The target is a PepSY domain-containing protein from Xanthomonadaceae.

Target sequence: MRRWILATSLALSACAAHADGLQNKWRLEISGNAESAGQIVVQVAPEKGEPIRATTQVAAGRAENAVARDIGTALQMVASNRYSVEVDDGEDVLVKKREGERDFAVTVIENTVQGVRVDIDAE

Starting minibinder: MSIEERLEYIKRRLRSYHEQLREAMARGASIDEIMRIFREVGNIMNEAVKYFKKKGEEAEEALQQLYRLHQTIAEAVQRYMAANQ

A model of the two together, with the target as the first chain:
Amino acid sequence: MRRWILATSLALSACAAHADGLQNKWRLEISGNAESAGQIVVQVAPEKGEPIRATTQVAAGRAENAVARDIGTALQMVASNRYSVEVDDGEDVLVKKREGERDFAVTVIENTVQGVRVDIDAE
Amino acid sequence: MSIEERLEYIKRRLRSYHEQLREAMARGASIDEIMRIFREVGNIMNEAVKYFKKKGEEAEEALQQLYRLHQTIAEAVQRYMAANQ
Repeated sequence: MRRWILATSLALSACAAHADGLQNKWRLEISGNAESAGQIVVQVAPEKGEPIRATTQVAAGRAENAVARDIGTALQMVASNRYSVEVDDGEDVLVKKREGERDFAVTVIENTVQGVRVDIDAE
Repeated sequence: MSIEERLEYIKRRLRSYHEQLREAMARGASIDEIMRIFREVGNIMNEAVKYFKKKGEEAEEALQQLYRLHQTIAEAVQRYMAANQ
């Protein structure tokens, strides 16, 4: 009884939150037009190693599909050797790890552009 | 060639292109010219990642150094593009 309880407790203490936050592909959904100038910083954090940051400067009045292209370009510039980055359906950015890369997380660590939302979803 | 020797060779090439970018930016070069130079940085990084990935875990620190240098260069290009849109 005690041995079984201890084994169950150790299994339940696994860090599932980290495992849920790592995928082999992510989708960024851009919504809304830029009502202000500002910047959007997207972080790509592989399971191991330093995170990568892509900074996108956005002018006021930028349409959502243009913001999506800008984010895709910024990601391609810093990460194309490690991640496949493409704009899908005009306002989505798909980020997929290349062969040999580890699973990764994507977060928006800064968004000062009023009117624009960036939602991160597992593909 | 050792991992360290290859790493230093690649770093010298990347720093050379970084200097070319700084010089071009200082004279107000077009976005097209900046991106042509930066494409060469990308080509070097693609070859370097392929090489060091084959070496496995012992080359991981070398890859991290190259990723940091690449990001420094890319951020400079991104700032220039924003200022010249």

All structures and binding outcomes here are computed predictions, not measurements.

The first trial makes I10V in the binder's first helix, where the isoleucine has no lasting contact with the target. The variant is predicted to bind about as well as the start, which remains the working design. Valine makes no steady contact either, which probably explains the tie, though binder Q78 gains a hydrogen bond to the backbone of target T55.

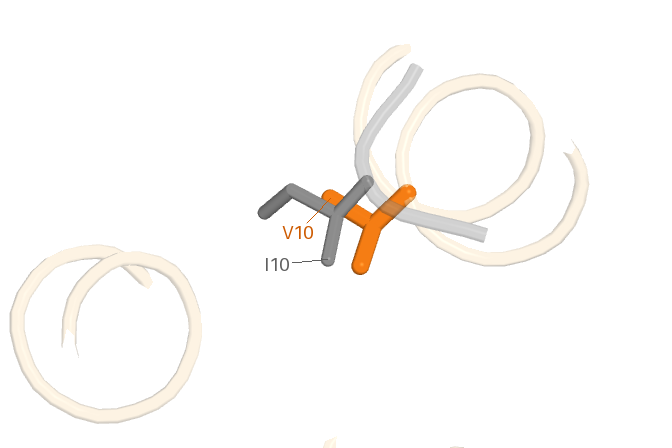
I10V, with the old side chain gray and the new one orange; target residues, blue in close-ups, are too distant to appear here. The close-ups each come from a single predicted structure, whose polar contacts are dashed; a bond that most other predictions lack is treated as absent in the text.

Next is V49N/E57V/Q71E. Binder V49 rests against target N81, loop residue E57 has no regular partner, and Q71 touches target I52 while hydrogen bonding to the R53 backbone. Predicted binding is far weaker, with no reliable placement on the target. A glutamate at 71 might be repelled by target E50, but the edits can't be separated.

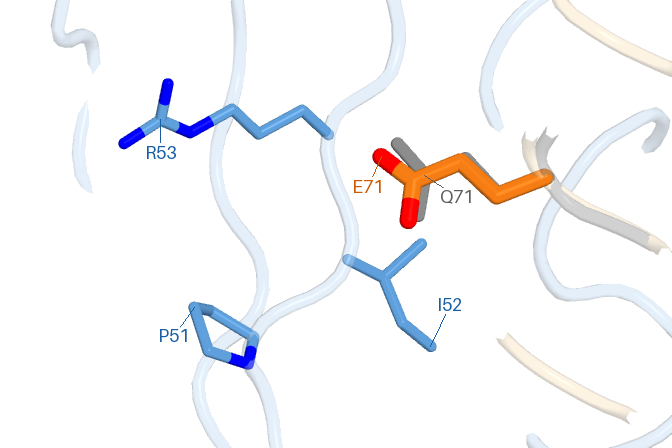
Q71E, overlaid on the earlier pose beside target P51, I52 and R53.

F38Y/A74R/A82L changes residues that touch target M77, V78 and Q57, respectively. I'd call it a heavy loser for predicted binding, and no convincing complex forms. Arginine may be too large and polar for alanine's spot against target V78, though either other edit could contribute.

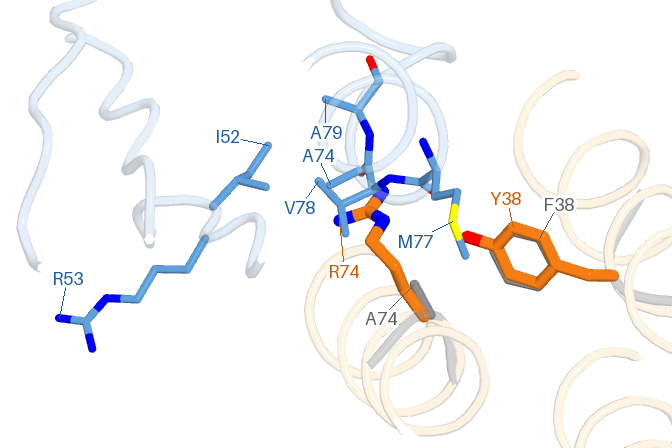
A74R and F38Y, overlaid on the earlier pose near target A74, M77 and V78.

K53R replaces a second-helix lysine that forms a salt bridge with target E101 and hydrogen bonds to the G100 backbone. The variant is expected to bind about as well as the working design, and isn't kept. Arginine preserves the salt bridge but loses the backbone bond and approaches the like charge of target R82. Either positive side chain seems adequate.

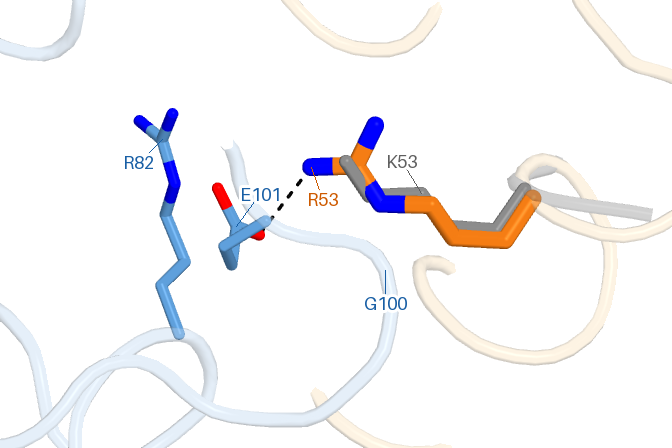
K53R beside target R82, G100 and E101.

R68K/H70F/A82D edits the third helix. Binder R68 pairs with target E50, H70 touches target V78 and hydrogen bonds to the M77 backbone, and A82 meets target Q57. The computed verdict is much weaker binding, with no dependable pose. Phenylalanine cannot make histidine's hydrogen bond, which is one possible cause among several.

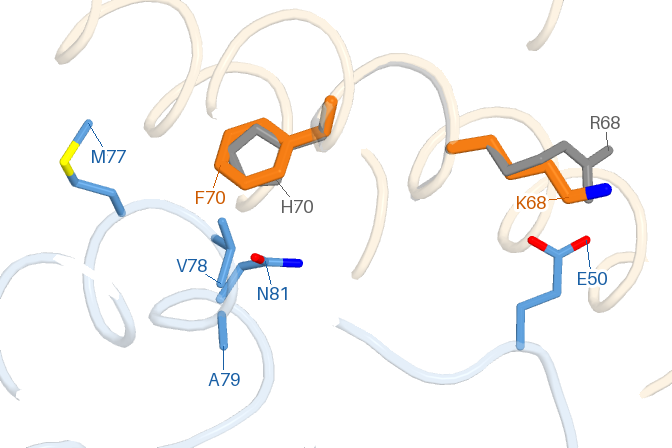
H70F and R68K, overlaid on the earlier pose near target E50, M77 and V78.

E75T replaces a third-helix glutamate with no stable target contact. I'd call it neutral for predicted binding, so the working design stands. Threonine also finds no partner, and the packing shifts elsewhere, including binder V49 leaving target N81, seem to matter little overall.

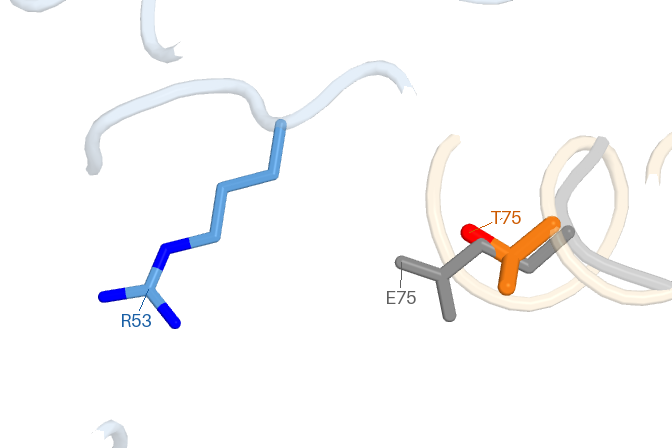
E75T near target R53.

In M45Q/A74S/M81F, the old binder residues are M45, which grazes target N81, and A74 and M81, which lie against target V78 and M77. The variant is predicted to bind less tightly than the working design. Q45 now packs against target N81 while binder V49 lets go, and S74 and F81 keep their predecessors' partners. A polar serine may suit the greasy target V78 poorly, but the contacts single out no cause.

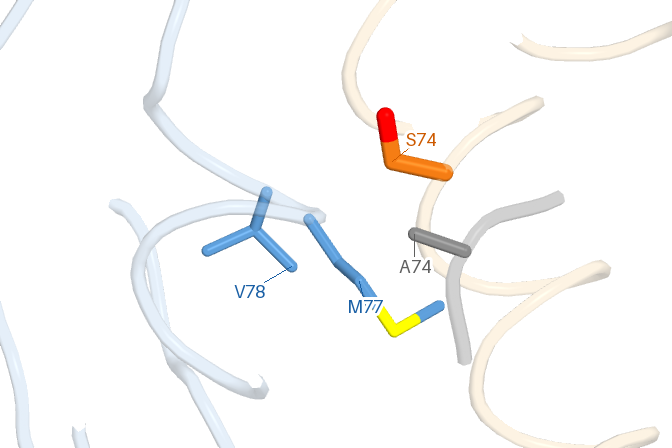
A74S beside target M77 and V78.

R68A/E75K/Q78S changes the arginine paired with target E50, the unengaged E75, and a glutamine that touches target M77 and hydrogen bonds to the backbone of target A74. Predicted binding falls sharply, and the binder's placement becomes uncertain. Alanine can't form a salt bridge, and serine may be too short for glutamine's job, though neither edit is tested alone.

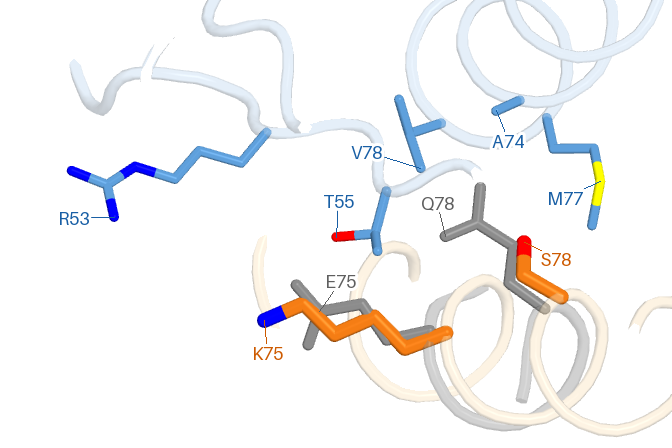
Q78S and E75K with target R53, T55, A74, M77 and V78.

M45F/V49I/Q85K alters two binder residues near target N81, plus the terminal glutamine that brushes target Q57. I'd call it a loser for predicted binding. F45 settles against target S80, I49 has no steady contact, and K85 only skims target Q57 and D70. Binder N46 and Q64 gain packing elsewhere, so the contacts don't readily explain the decline.

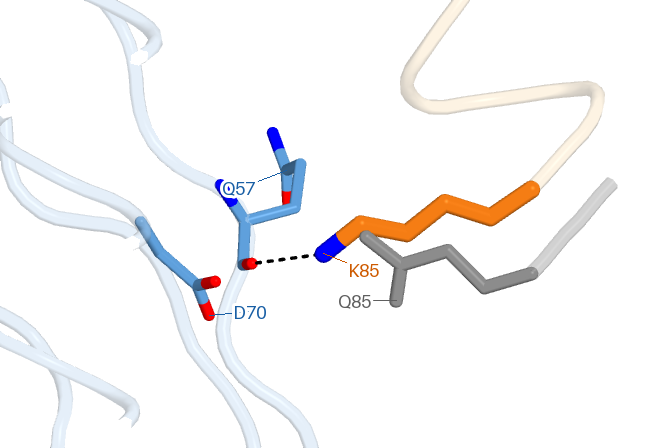
Q85K near target Q57 and D70.

Y67F removes the hydroxyl from a third-helix tyrosine that lies against target R82. The variant is expected to match the working design in binding, and isn't carried forward. Phenylalanine keeps that contact, suggesting that the ring matters more than the hydroxyl.

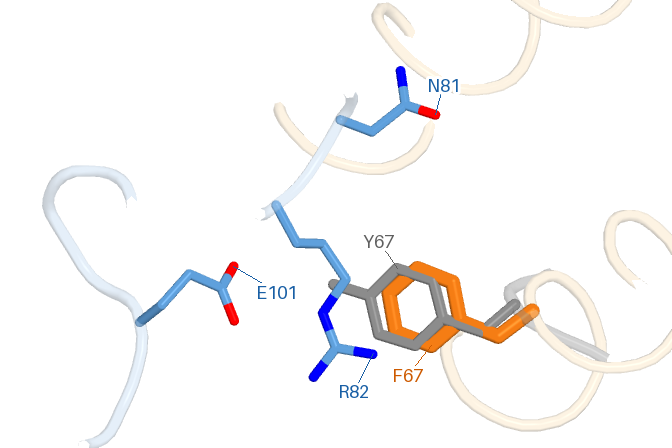
Y67F beside target N81, R82 and E101.

Q78R replaces only the binder glutamine that touches target M77 and bonds to the backbone of target A74. Modelled binding is greatly weakened, and no trustworthy pose emerges. This site probably needs a neutral hydrogen bonder of glutamine's size, a reading that also fits the earlier serine variant.

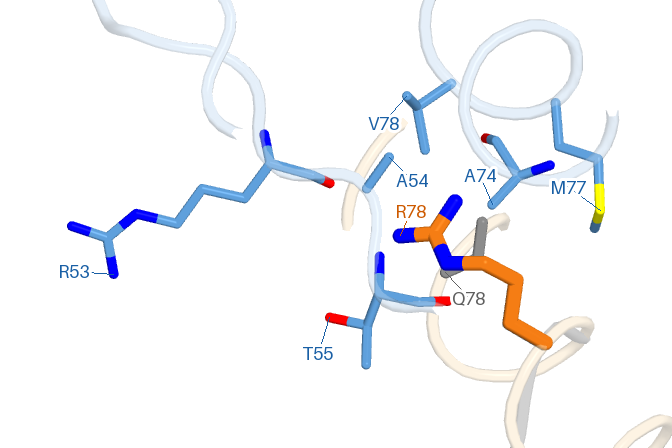
Q78R, overlaid on the earlier pose among target R53, T55, A74, M77 and V78.

Y67R returns to the binder tyrosine resting on target R82. I'd call this a big loser for predicted binding, with no credible docking. An aromatic ring can lie against arginine's flat, positive end, whereas another arginine would likely be repelled. That would explain why phenylalanine is tolerated and this edit isn't.

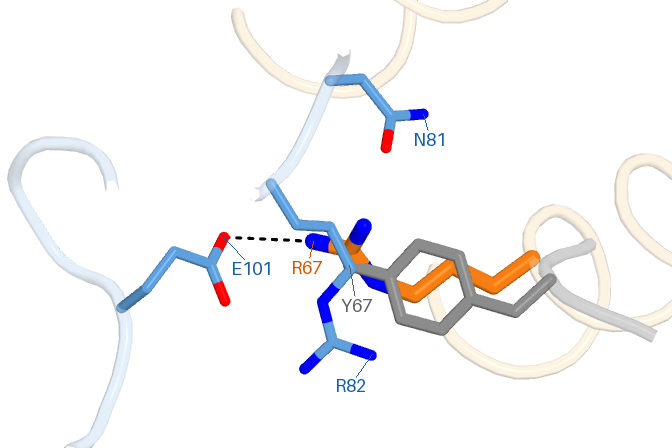
Y67R, overlaid on the earlier pose beside target N81, R82 and E101.

E57I puts a hydrophobic residue in the binder loop where glutamate has no consistent partner. The variant is predicted to bind about as well as the working design, which stays as it is. Isoleucine doesn't engage the target either, so its greasy surface probably has nothing to offer.

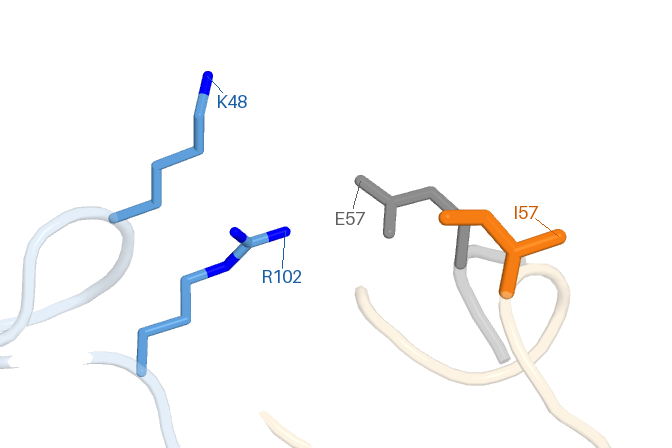
E57I with target K48 and R102.

E57N tries a neutral, polar residue at the same unengaged position. Computed binding is essentially unchanged, and the edit is left behind. Asparagine also makes no lasting contact. This tolerance suggests that E57V was not the main problem in V49N/E57V/Q71E.

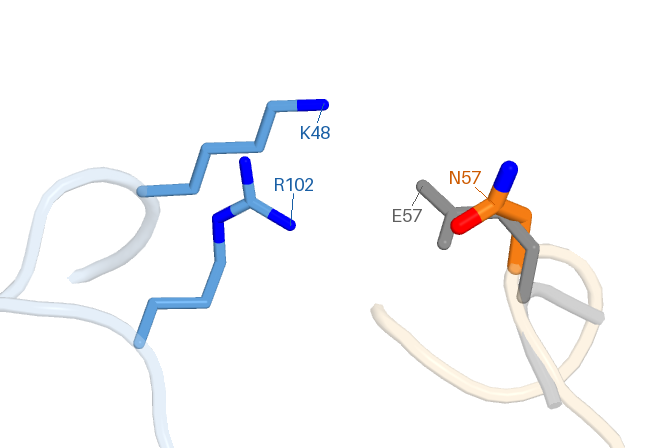
E57N with target K48 and R102.

Q71R replaces the third-helix glutamine that touches target I52 and hydrogen bonds to the R53 backbone. I'd call it a winner for predicted binding, and it becomes the working design. Arginine trades those contacts for packing against target E50 and P51 and a salt bridge with E50. Elsewhere, binder K53 gains packing against target G100 and E101, and binder Q64 against target G49. The new charge pair probably outweighs the nearby positive charge of target R53, which also fits the poor showing of the variant containing Q71E.

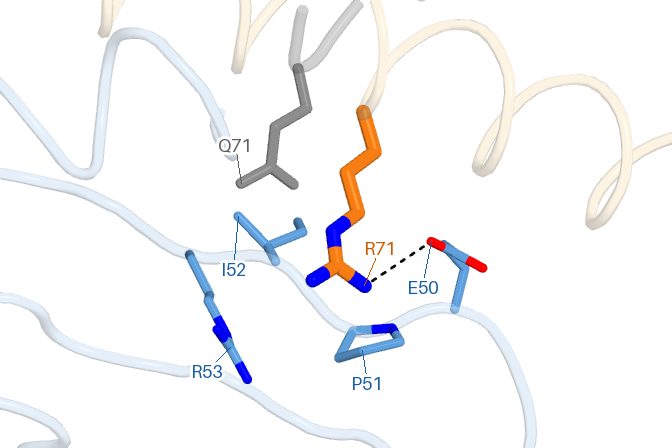
Q71R beside target E50, P51, I52 and R53.

On that background comes G42N/N46D/Q64Y. In the binder's second helix, G42 has no steady contact and N46 grazes target N81. In the third, Q64 touches target G49 and hydrogen bonds to the E50 backbone. The variant is predicted to bind more tightly than the working design, and all three edits are kept.

N42 now hydrogen bonds to the backbone of target M77, while D46 still only grazes target N81. Y64 gives up the backbone bond and lies against target K48 and G49. Binder E60 gains a salt bridge with target K48, though binder Y67 and R71 lose packing against target E50. Asparagine may help by reaching a backbone that glycine couldn't, but no edit can claim the credit alone.

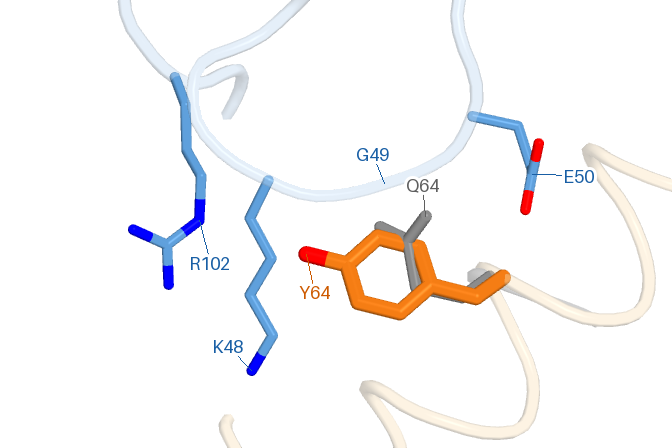
Q64Y beside target K48, G49, E50 and R102.

Y64E replaces the newly added tyrosine resting on target K48 and G49. Predicted binding improves greatly, and the edit joins the working design. Glutamate touches target G49 and restores the hydrogen bond to the E50 backbone. Binder Y67 and R71 regain their packing against target E50, while binder E60 loses its salt bridge with target K48.

A slimmer side chain seems to fit this target loop better than a ring. Glutamine made the same direct contacts, so glutamate's charge might add some attraction to nearby target K48 and R102, but the two are never compared on the same background.

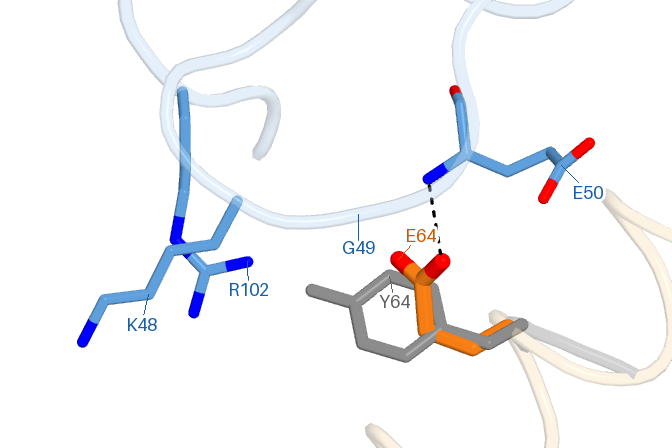
Y64E beside target K48, G49, E50 and R102.

The best design overall carries G42N/N46D/Q64E/Q71R relative to the start. It is predicted to bind far better, with a confidently modelled interface.

Final sequence: MSIEERLEYIKRRLRSYHEQLREAMARGASIDEIMRIFREVNNIMDEAVKYFKKKGEEAEEALEQLYRLHRTIAEAVQRYMAANQ

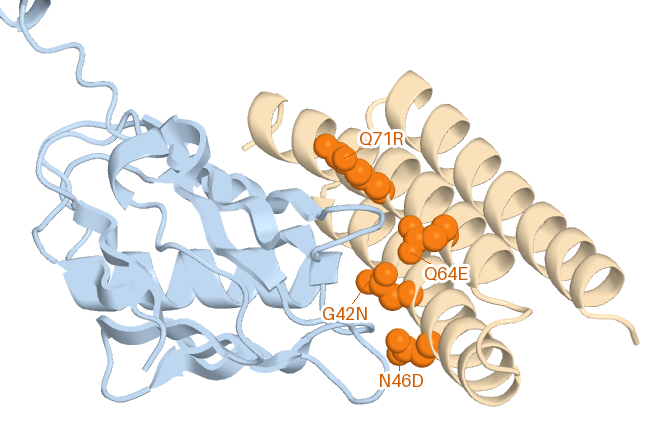
The final complex, with the target pale blue, the binder pale orange and side chains that differ from the start as orange spheres.

So what does this target want? The predictions favor hydrophobic cover for target M77 and V78, supplied by binder M35, F38 and M81, along with H70 and a small A74. Beside these sit neutral amides that hydrogen bond to the target backbone: glutamine at binder position 78 and, less certainly, asparagine at 42.

Around the target's loops, they favor matched shape and charge. That means arginine at binder position 71 to pair with target E50, glutamate at 64 to reach the E50 backbone, an aromatic ring at 67 against target R82, and lysine or arginine at 53 for target E101.

The clearest thing to avoid is arginine at binder position 67 or 78, since either alone sharply weakens predicted binding. Glutamate at 71, bulky or polar residues at 74, and replacements for R68 or H70 are also suspect, though only from combined edits. The single edits at binder positions 10, 57 and 75, which make no steady target contact, leave predicted binding about where it was.